User: What is the target, and where does the binder sit?

Model: It is an HMA domain-containing protein from Corynebacterium, possibly just one domain of it. The binder, an 86-residue minibinder, covers helices and neighbouring loops that display tyrosine, glutamine and glutamate side chains.

User: Here is the target: MTKNYRFEGPTDTNSVDTLQAEVSQVLGTQGVDINAETKVMRVTGEGFTDEQIEYAVEYAGFSLIDA

And the starting binder: SNAANMSPSELKAFAREILSKAQEIMKAGGEDEPLFALEDEYADDLVAALKAHPEFGVDGDELEAAKDEKKRVYLMLRAANIVVNQ

Folding the sequences together gives this model.
């Protein structure tokens, strides 16, 4: 499955790399594609949950916006 | 529990066990109750083992301090994943 998440937070390259790394380690993720300009993150995989993605995003110093 | 006496190899195997069980729960729908039960079973021992093995570079303090059960599950799985990838 593929899900799109809108996020807010730091815009520097190191912060975005941290977001990539944190979300990529969530169980069930197979691909993470972050567009820092549109602030949309696309997560591809099987068995990941919105809740686990949200905690990873917040751990990286970002916030999910919208439902 | 003697989790503080685990060898590095035993800690890696322990972390793999946690992740394997979590993956089975996620495949079955990722229900909160089984995940909370997993955390109840493993989190304290994982914290004790991590404190005894600073060479893995994973600090158990965040997990130990967290009170929200969903946050504790996330932190436990995060720590286990780091250990396994050492």
């Amino acid at each position: 499955m593929t899900k799109n998440y809108r996020f807010e937070g730091p815009t520097d390259t190191n912060s975005v790399d941290t977001l990539q790394a944190e979300v990529s380690q969530v169980l069930g993720t197979q691909g993470v594609d972050i567009n820092a300009e549109t602030k949309v993150m696309r997560v591809t995989g099987e068995g990941f949950t919105d809740e686990q993605i949200e905690y990873a995003v917040e751990y990286a110093g970002f916030s999910l916006i919208d439902a | 529990s003697n989790a503080a006496n685990m060898s590095p190899s035993e800690l890696k195997a322990f972390a793999r066990e946690i992740l394997s069980k979590a993956q089975e729960i996620m495949k079955a729908g990722g229900e909160d109750e089984p995940l909370f039960a997993l955390e109840d079973e493993y989190a304290d021992d994982l914290v004790a083992a991590l404190k005894a093995h600073p060479e893995f570079g994973v600090d158990g303090d965040e997990l130990e301090a967290a009170k929200d059960e969903k946050k504790r599950v996330y932190l436990m799985l995060r720590a286990a994943n780091i250990v396994v990838n050492q």

What holds them together?

Model: Mostly binder helix 4. Its Y74 lies against target Q52, Y55, A56 and Y59, while its K70 and R78 form salt bridges with target E51 and E22, respectively. All structures and binding outcomes here are predicted, not measured. Each trial mutates the template, meaning the best design so far.

User: What does L75I+R78I do?

Model: It is predicted to be strongly deleterious. Both binder residues rest on target Y59, and R78 also hydrogen-bonds to it and pairs with target E22. The mutant cannot be placed reliably, perhaps because isoleucine supplies neither polar interaction.

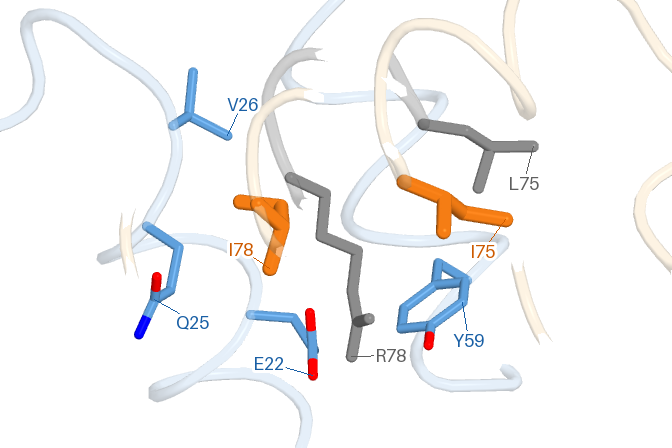
L75I+R78I is shown near target E22, Q25 and Y59, with old side chains gray, new ones orange and target residues blue. These views use one predicted model apiece and draw its polar contacts as dashes; the text follows the consensus of the predictions, so the two can differ.

User: And K71W+Y74A?

Model: That comes out far behind in the prediction, with no dependable binding arrangement. Alanine removes the binder's central ring and its hydrogen bonds to target E22 and Q25, while tryptophan adds bulk where K71 meets target Y55. Either could be responsible.

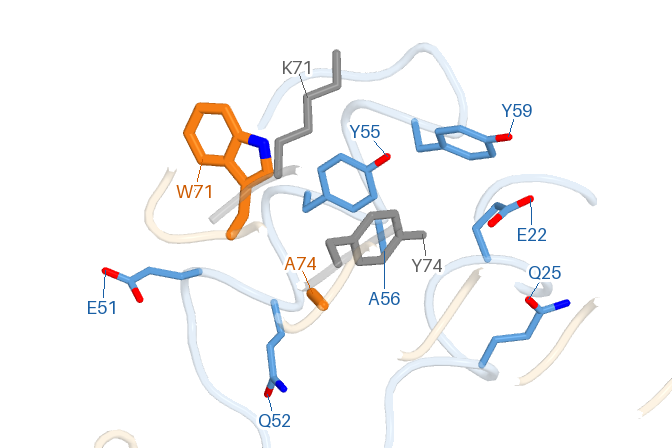
K71W+Y74A is shown with target E22, Q25, Y55 and Y59.

User: How about L19Y+L75V?

Model: The pair is predicted to be highly deleterious. Binder L19, in helix 1, only grazes target L27, and L75 leans on target Y59. The mutant's placement is uncertain; tyrosine may crowd the edge, or valine may fall short.

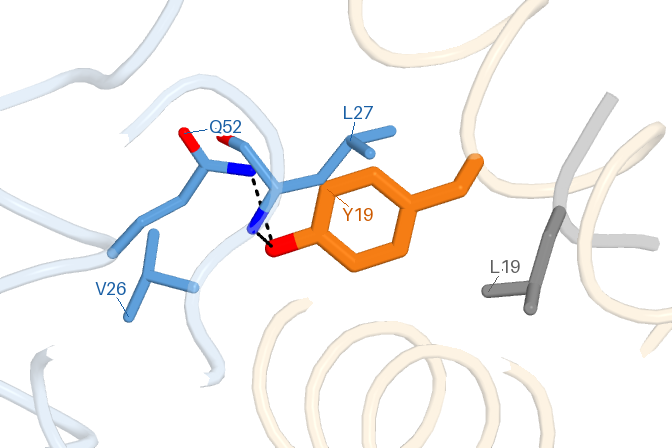
L19Y appears beside target V26, L27 and Q52.

User: What about K70L?

Model: It is predicted to be neutral, so the template stays. Leucine gives up the salt bridge and packing with target E51 but still lies against target Y55, suggesting that this charge pair is dispensable.

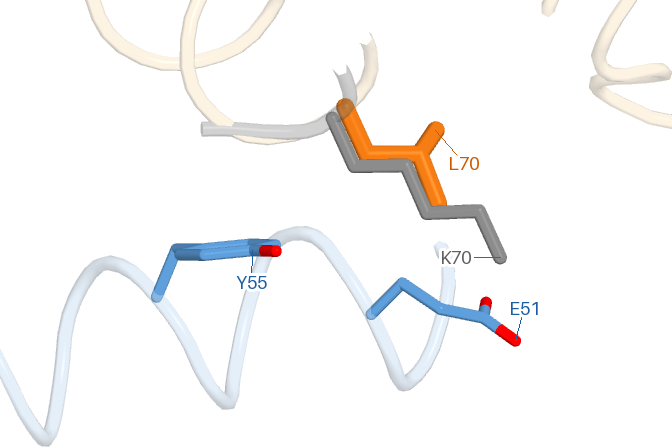
K70L is drawn with target E51 and Y55.

User: How does L75K+R78K fare?

Model: It falls far behind in the prediction and has no trustworthy docked position. Lysine keeps the charge at binder position 78 but may not bridge target E22 and Y59 as arginine's broad tip does. L75K also puts charge where leucine meets that tyrosine.

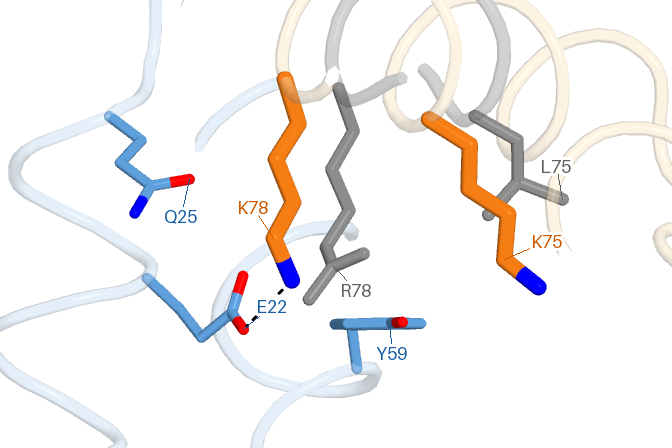
L75K+R78K appears with target E22, Q25 and Y59.

User: And E62F+L75K?

Model: This is predicted to be deleterious, and the binder's placement is unclear. Its E62, in helix 3, packs against and hydrogen-bonds to target Y59. Phenylalanine cannot make that bond, though its effect is inseparable from that of L75K.

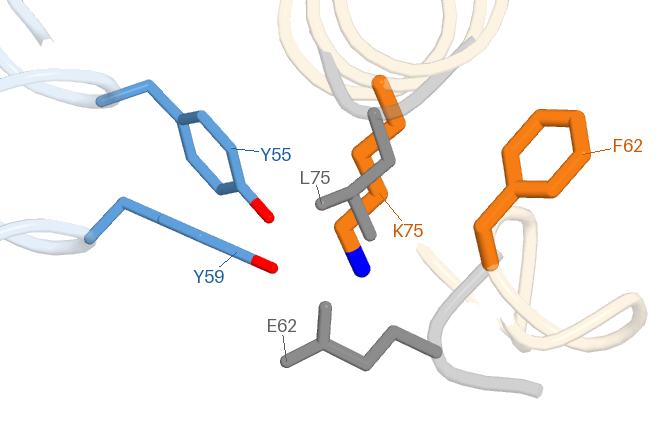
E62F+L75K is shown near target Y55 and Y59.

User: What happens with A22G?

Model: It comes out level in the prediction and is not kept. Either residue at this helix 1 position only brushes target L27. Binder L77 gains packing against that leucine, without evident benefit.

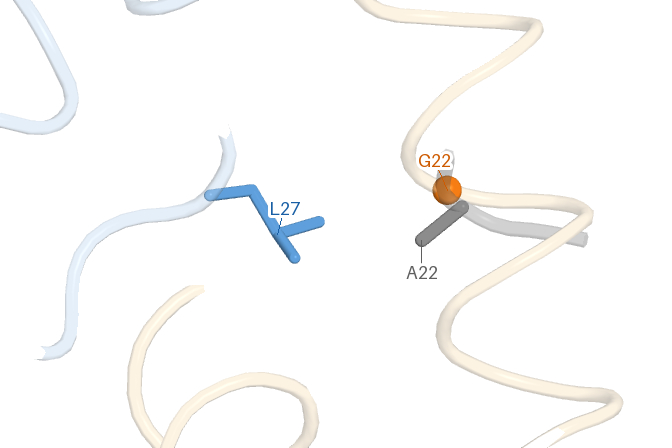
A22G is drawn beside target L27.

User: What about D59Y+Y74F?

Model: It comes out far ahead in the prediction and becomes the template. Binder F74 loses the hydrogen bonds to target E22 and Q25 but keeps the ring's packing, and binder Q23 now meets target L27. Plausibly the hydroxyl's bonds do not repay the cost of shedding water. Binder position 59, in helix 3, has no consistent target contact before or after, but the trial isolates neither mutation.

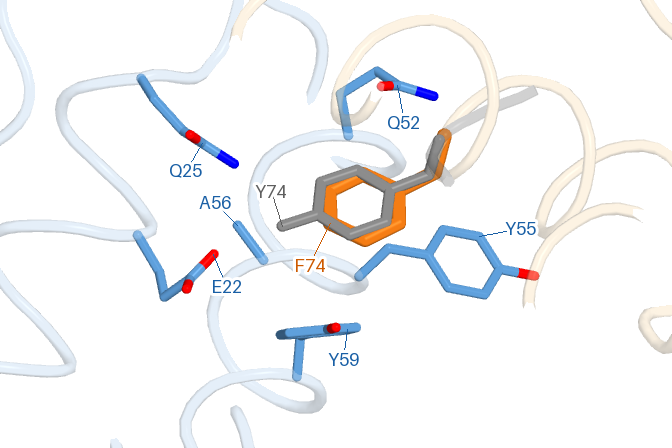
Y74F is shown among target E22, Q25, Q52, Y55, A56 and Y59.

User: And K70W+V73N?

Model: A strongly deleterious effect is predicted. Binder W70 still touches target E51 and Y55, without the salt bridge. N73 hydrogen-bonds to target Q52, which valine only skims, and binder D32 no longer sits near the like-charged target E51. Yet F74 loses its packing with target Q52, so the pair may disturb the central ring's fit.

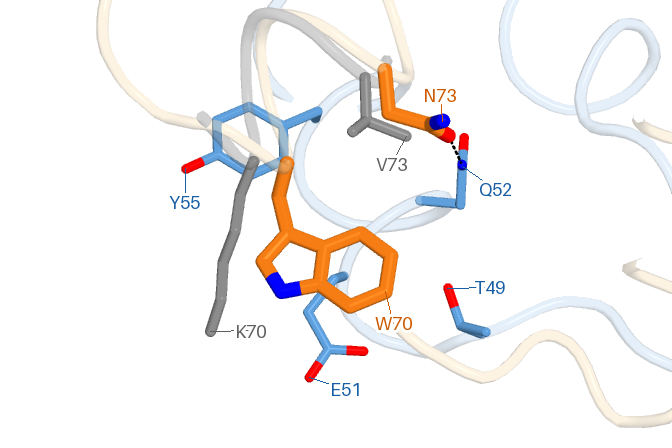
K70W+V73N appears with target E51, Q52 and Y55.

User: What does A22G do on this template?

Model: It is again predicted to be neutral and is set aside. Glycine, like alanine, hardly reaches target L27. Binder M26 and L77 both settle against that leucine, but added contact alone seems insufficient.

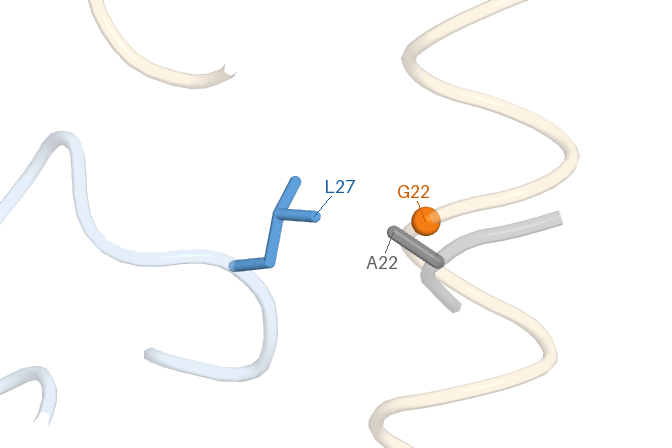
A22G is shown next to target L27.

User: How about A22L+F74W?

Model: The prediction puts it far behind, with no reliable arrangement. Both binder side chains grow, one beside target L27 and one against the target helix bearing Y55 and Y59, so crowding is possible at either.

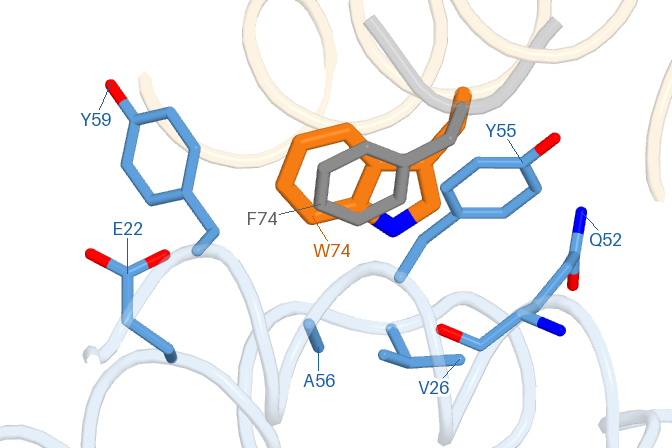
F74W is drawn with target Q52, Y55, A56 and Y59.

User: And F74W alone?

Model: It is predicted to be strongly deleterious. Tryptophan touches the same target residues as phenylalanine, but binder Q23 loses target L27 and binder L75 loses target Y59. The larger ring may wedge its neighbours away.

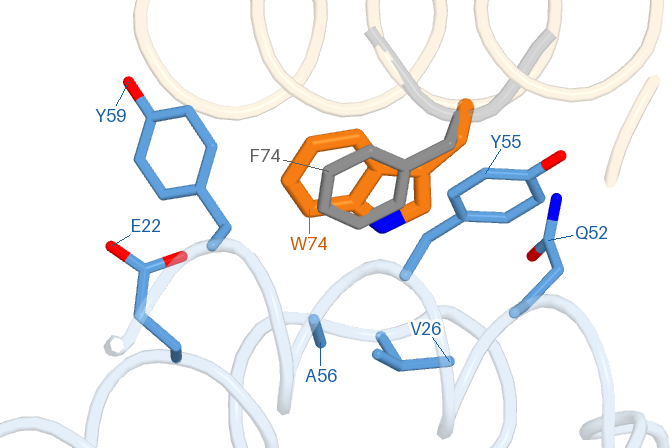
F74W appears among target Q52, Y55, A56 and Y59.

User: What does A22G+V73I give?

Model: It is predicted to be beneficial, and both mutations enter the template. Binder positions 22 and 73 still only graze target L27 and Q52, respectively, while binder L77 gains packing on L27. Since A22G alone is neutral and also brings that contact, V73I probably matters, alone or with the glycine. The contacts do not show why.

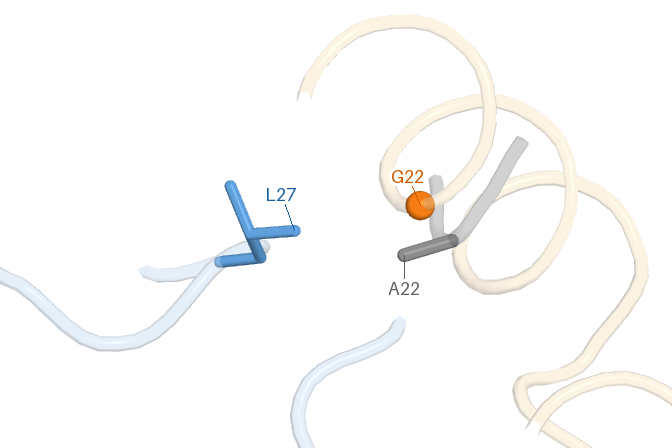
A22G is pictured with target L27.

User: And L77F+R78M?

Model: This lands far behind in the prediction. Binder F77 keeps contact with target L27 and M78 with target Y59, but arginine's salt bridge and hydrogen bond vanish. Target Q52 gains a backbone hydrogen bond with binder K70 and loses its packing with F74. Losing arginine's polar interactions is a likely cause, though not isolated.

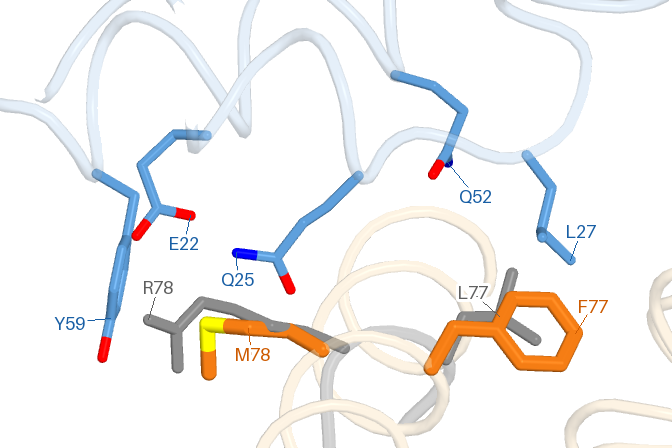
L77F+R78M is shown with target E22, L27, Q52 and Y59.

User: What about E62Y+D68T?

Model: It is predicted to be highly deleterious. Binder E62 and the loop residue D68 hydrogen-bond to target Y59 and Y55, respectively. The mutant cannot be positioned with confidence, perhaps because carboxylates suit those tyrosines better.

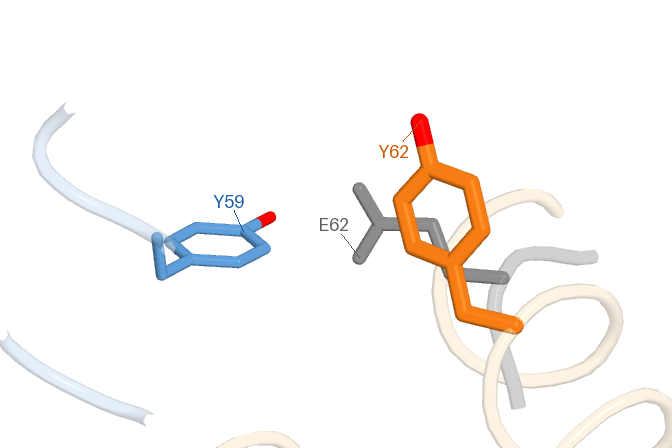
E62Y is drawn beside target Y59.

User: How does L19F+N81Y do?

Model: It comes out far behind in the prediction. Glancing contacts become real packing, binder F19 on target L27 and Y81 on target Q25. Those gains leave the result unexplained.

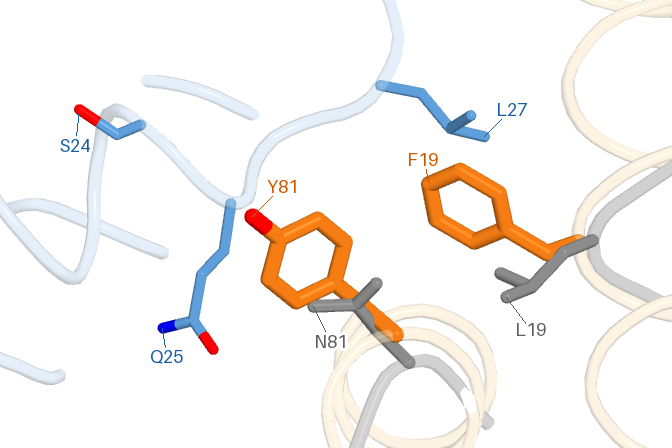
L19F+N81Y appears near target S24, Q25 and L27.

User: And F74W+V83I?

Model: The predicted effect is strongly deleterious. Binder position 83 has no lasting target contact with either residue. W74 keeps the ring's partners, but binder L75 again parts from target Y59, echoing F74W alone and pointing to the tryptophan.

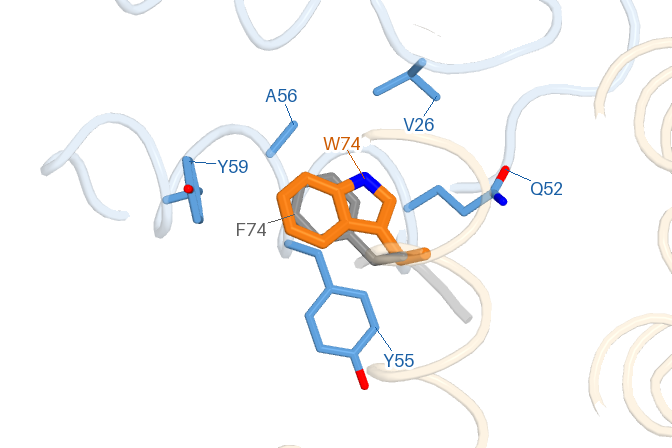
F74W is pictured with target Q52, Y55, A56 and Y59.

User: What about N81M?

Model: It comes out ahead in the prediction and is kept. Asparagine at this helix 4 position brushes target Q25, while methionine also lightly reaches target L27. A flexible nonpolar chain may suit that edge better than an amide or a rigid ring, though the contacts are faint.

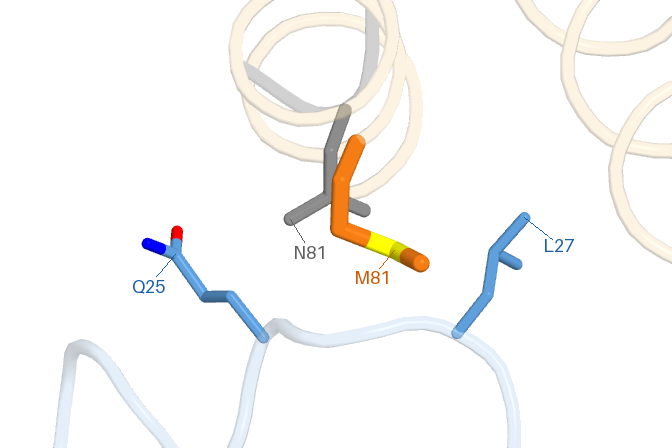
N81M is shown beside target Q25 and L27.

User: Which design is best overall?

Model: The one carrying A22G+D59Y+V73I+Y74F+N81M, which is far ahead of the start in the prediction and has a confidently modelled interface: SNAANMSPSELKAFAREILSKGQEIMKAGGEDEPLFALEDEYADDLVAALKAHPEFGVYGDELEAAKDEKKRIFLMLRAAMIVVNQ

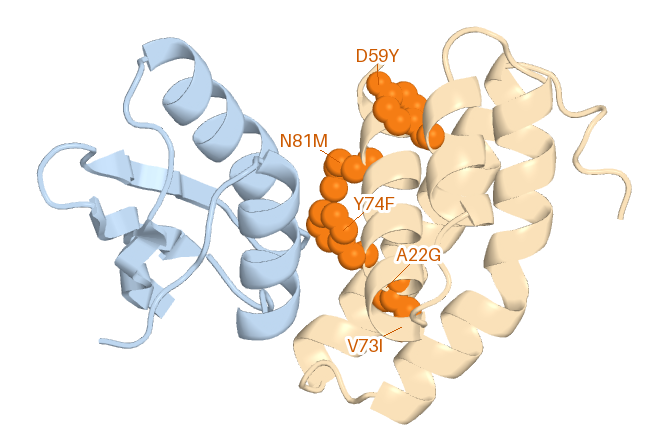
The whole final complex shows the target in pale blue and the binder in pale orange, with side chains that differ from the start as orange spheres.

User: So what does this target want from a binder?

Model: The predictions favor phenylalanine at binder position 74, against target Q52, Y55, A56 and Y59. Around it, they favor keeping R78 paired with target E22 and Y59, L75 against Y59, and the carboxylates E62 and D68 hydrogen-bonded to the target tyrosines, although these four are only mutated alongside other positions. Binder K70 and K71 cover target Y55, with leucine tolerated at 70. At the rim, moderately sized nonpolar residues do well: M81, and I73 together with G22.

The clearest thing to avoid is tryptophan at 74. The predictions also disfavor combinations that replace binder L75 or R78, or put aromatic rings at 19 and 81, even where those rings add contact.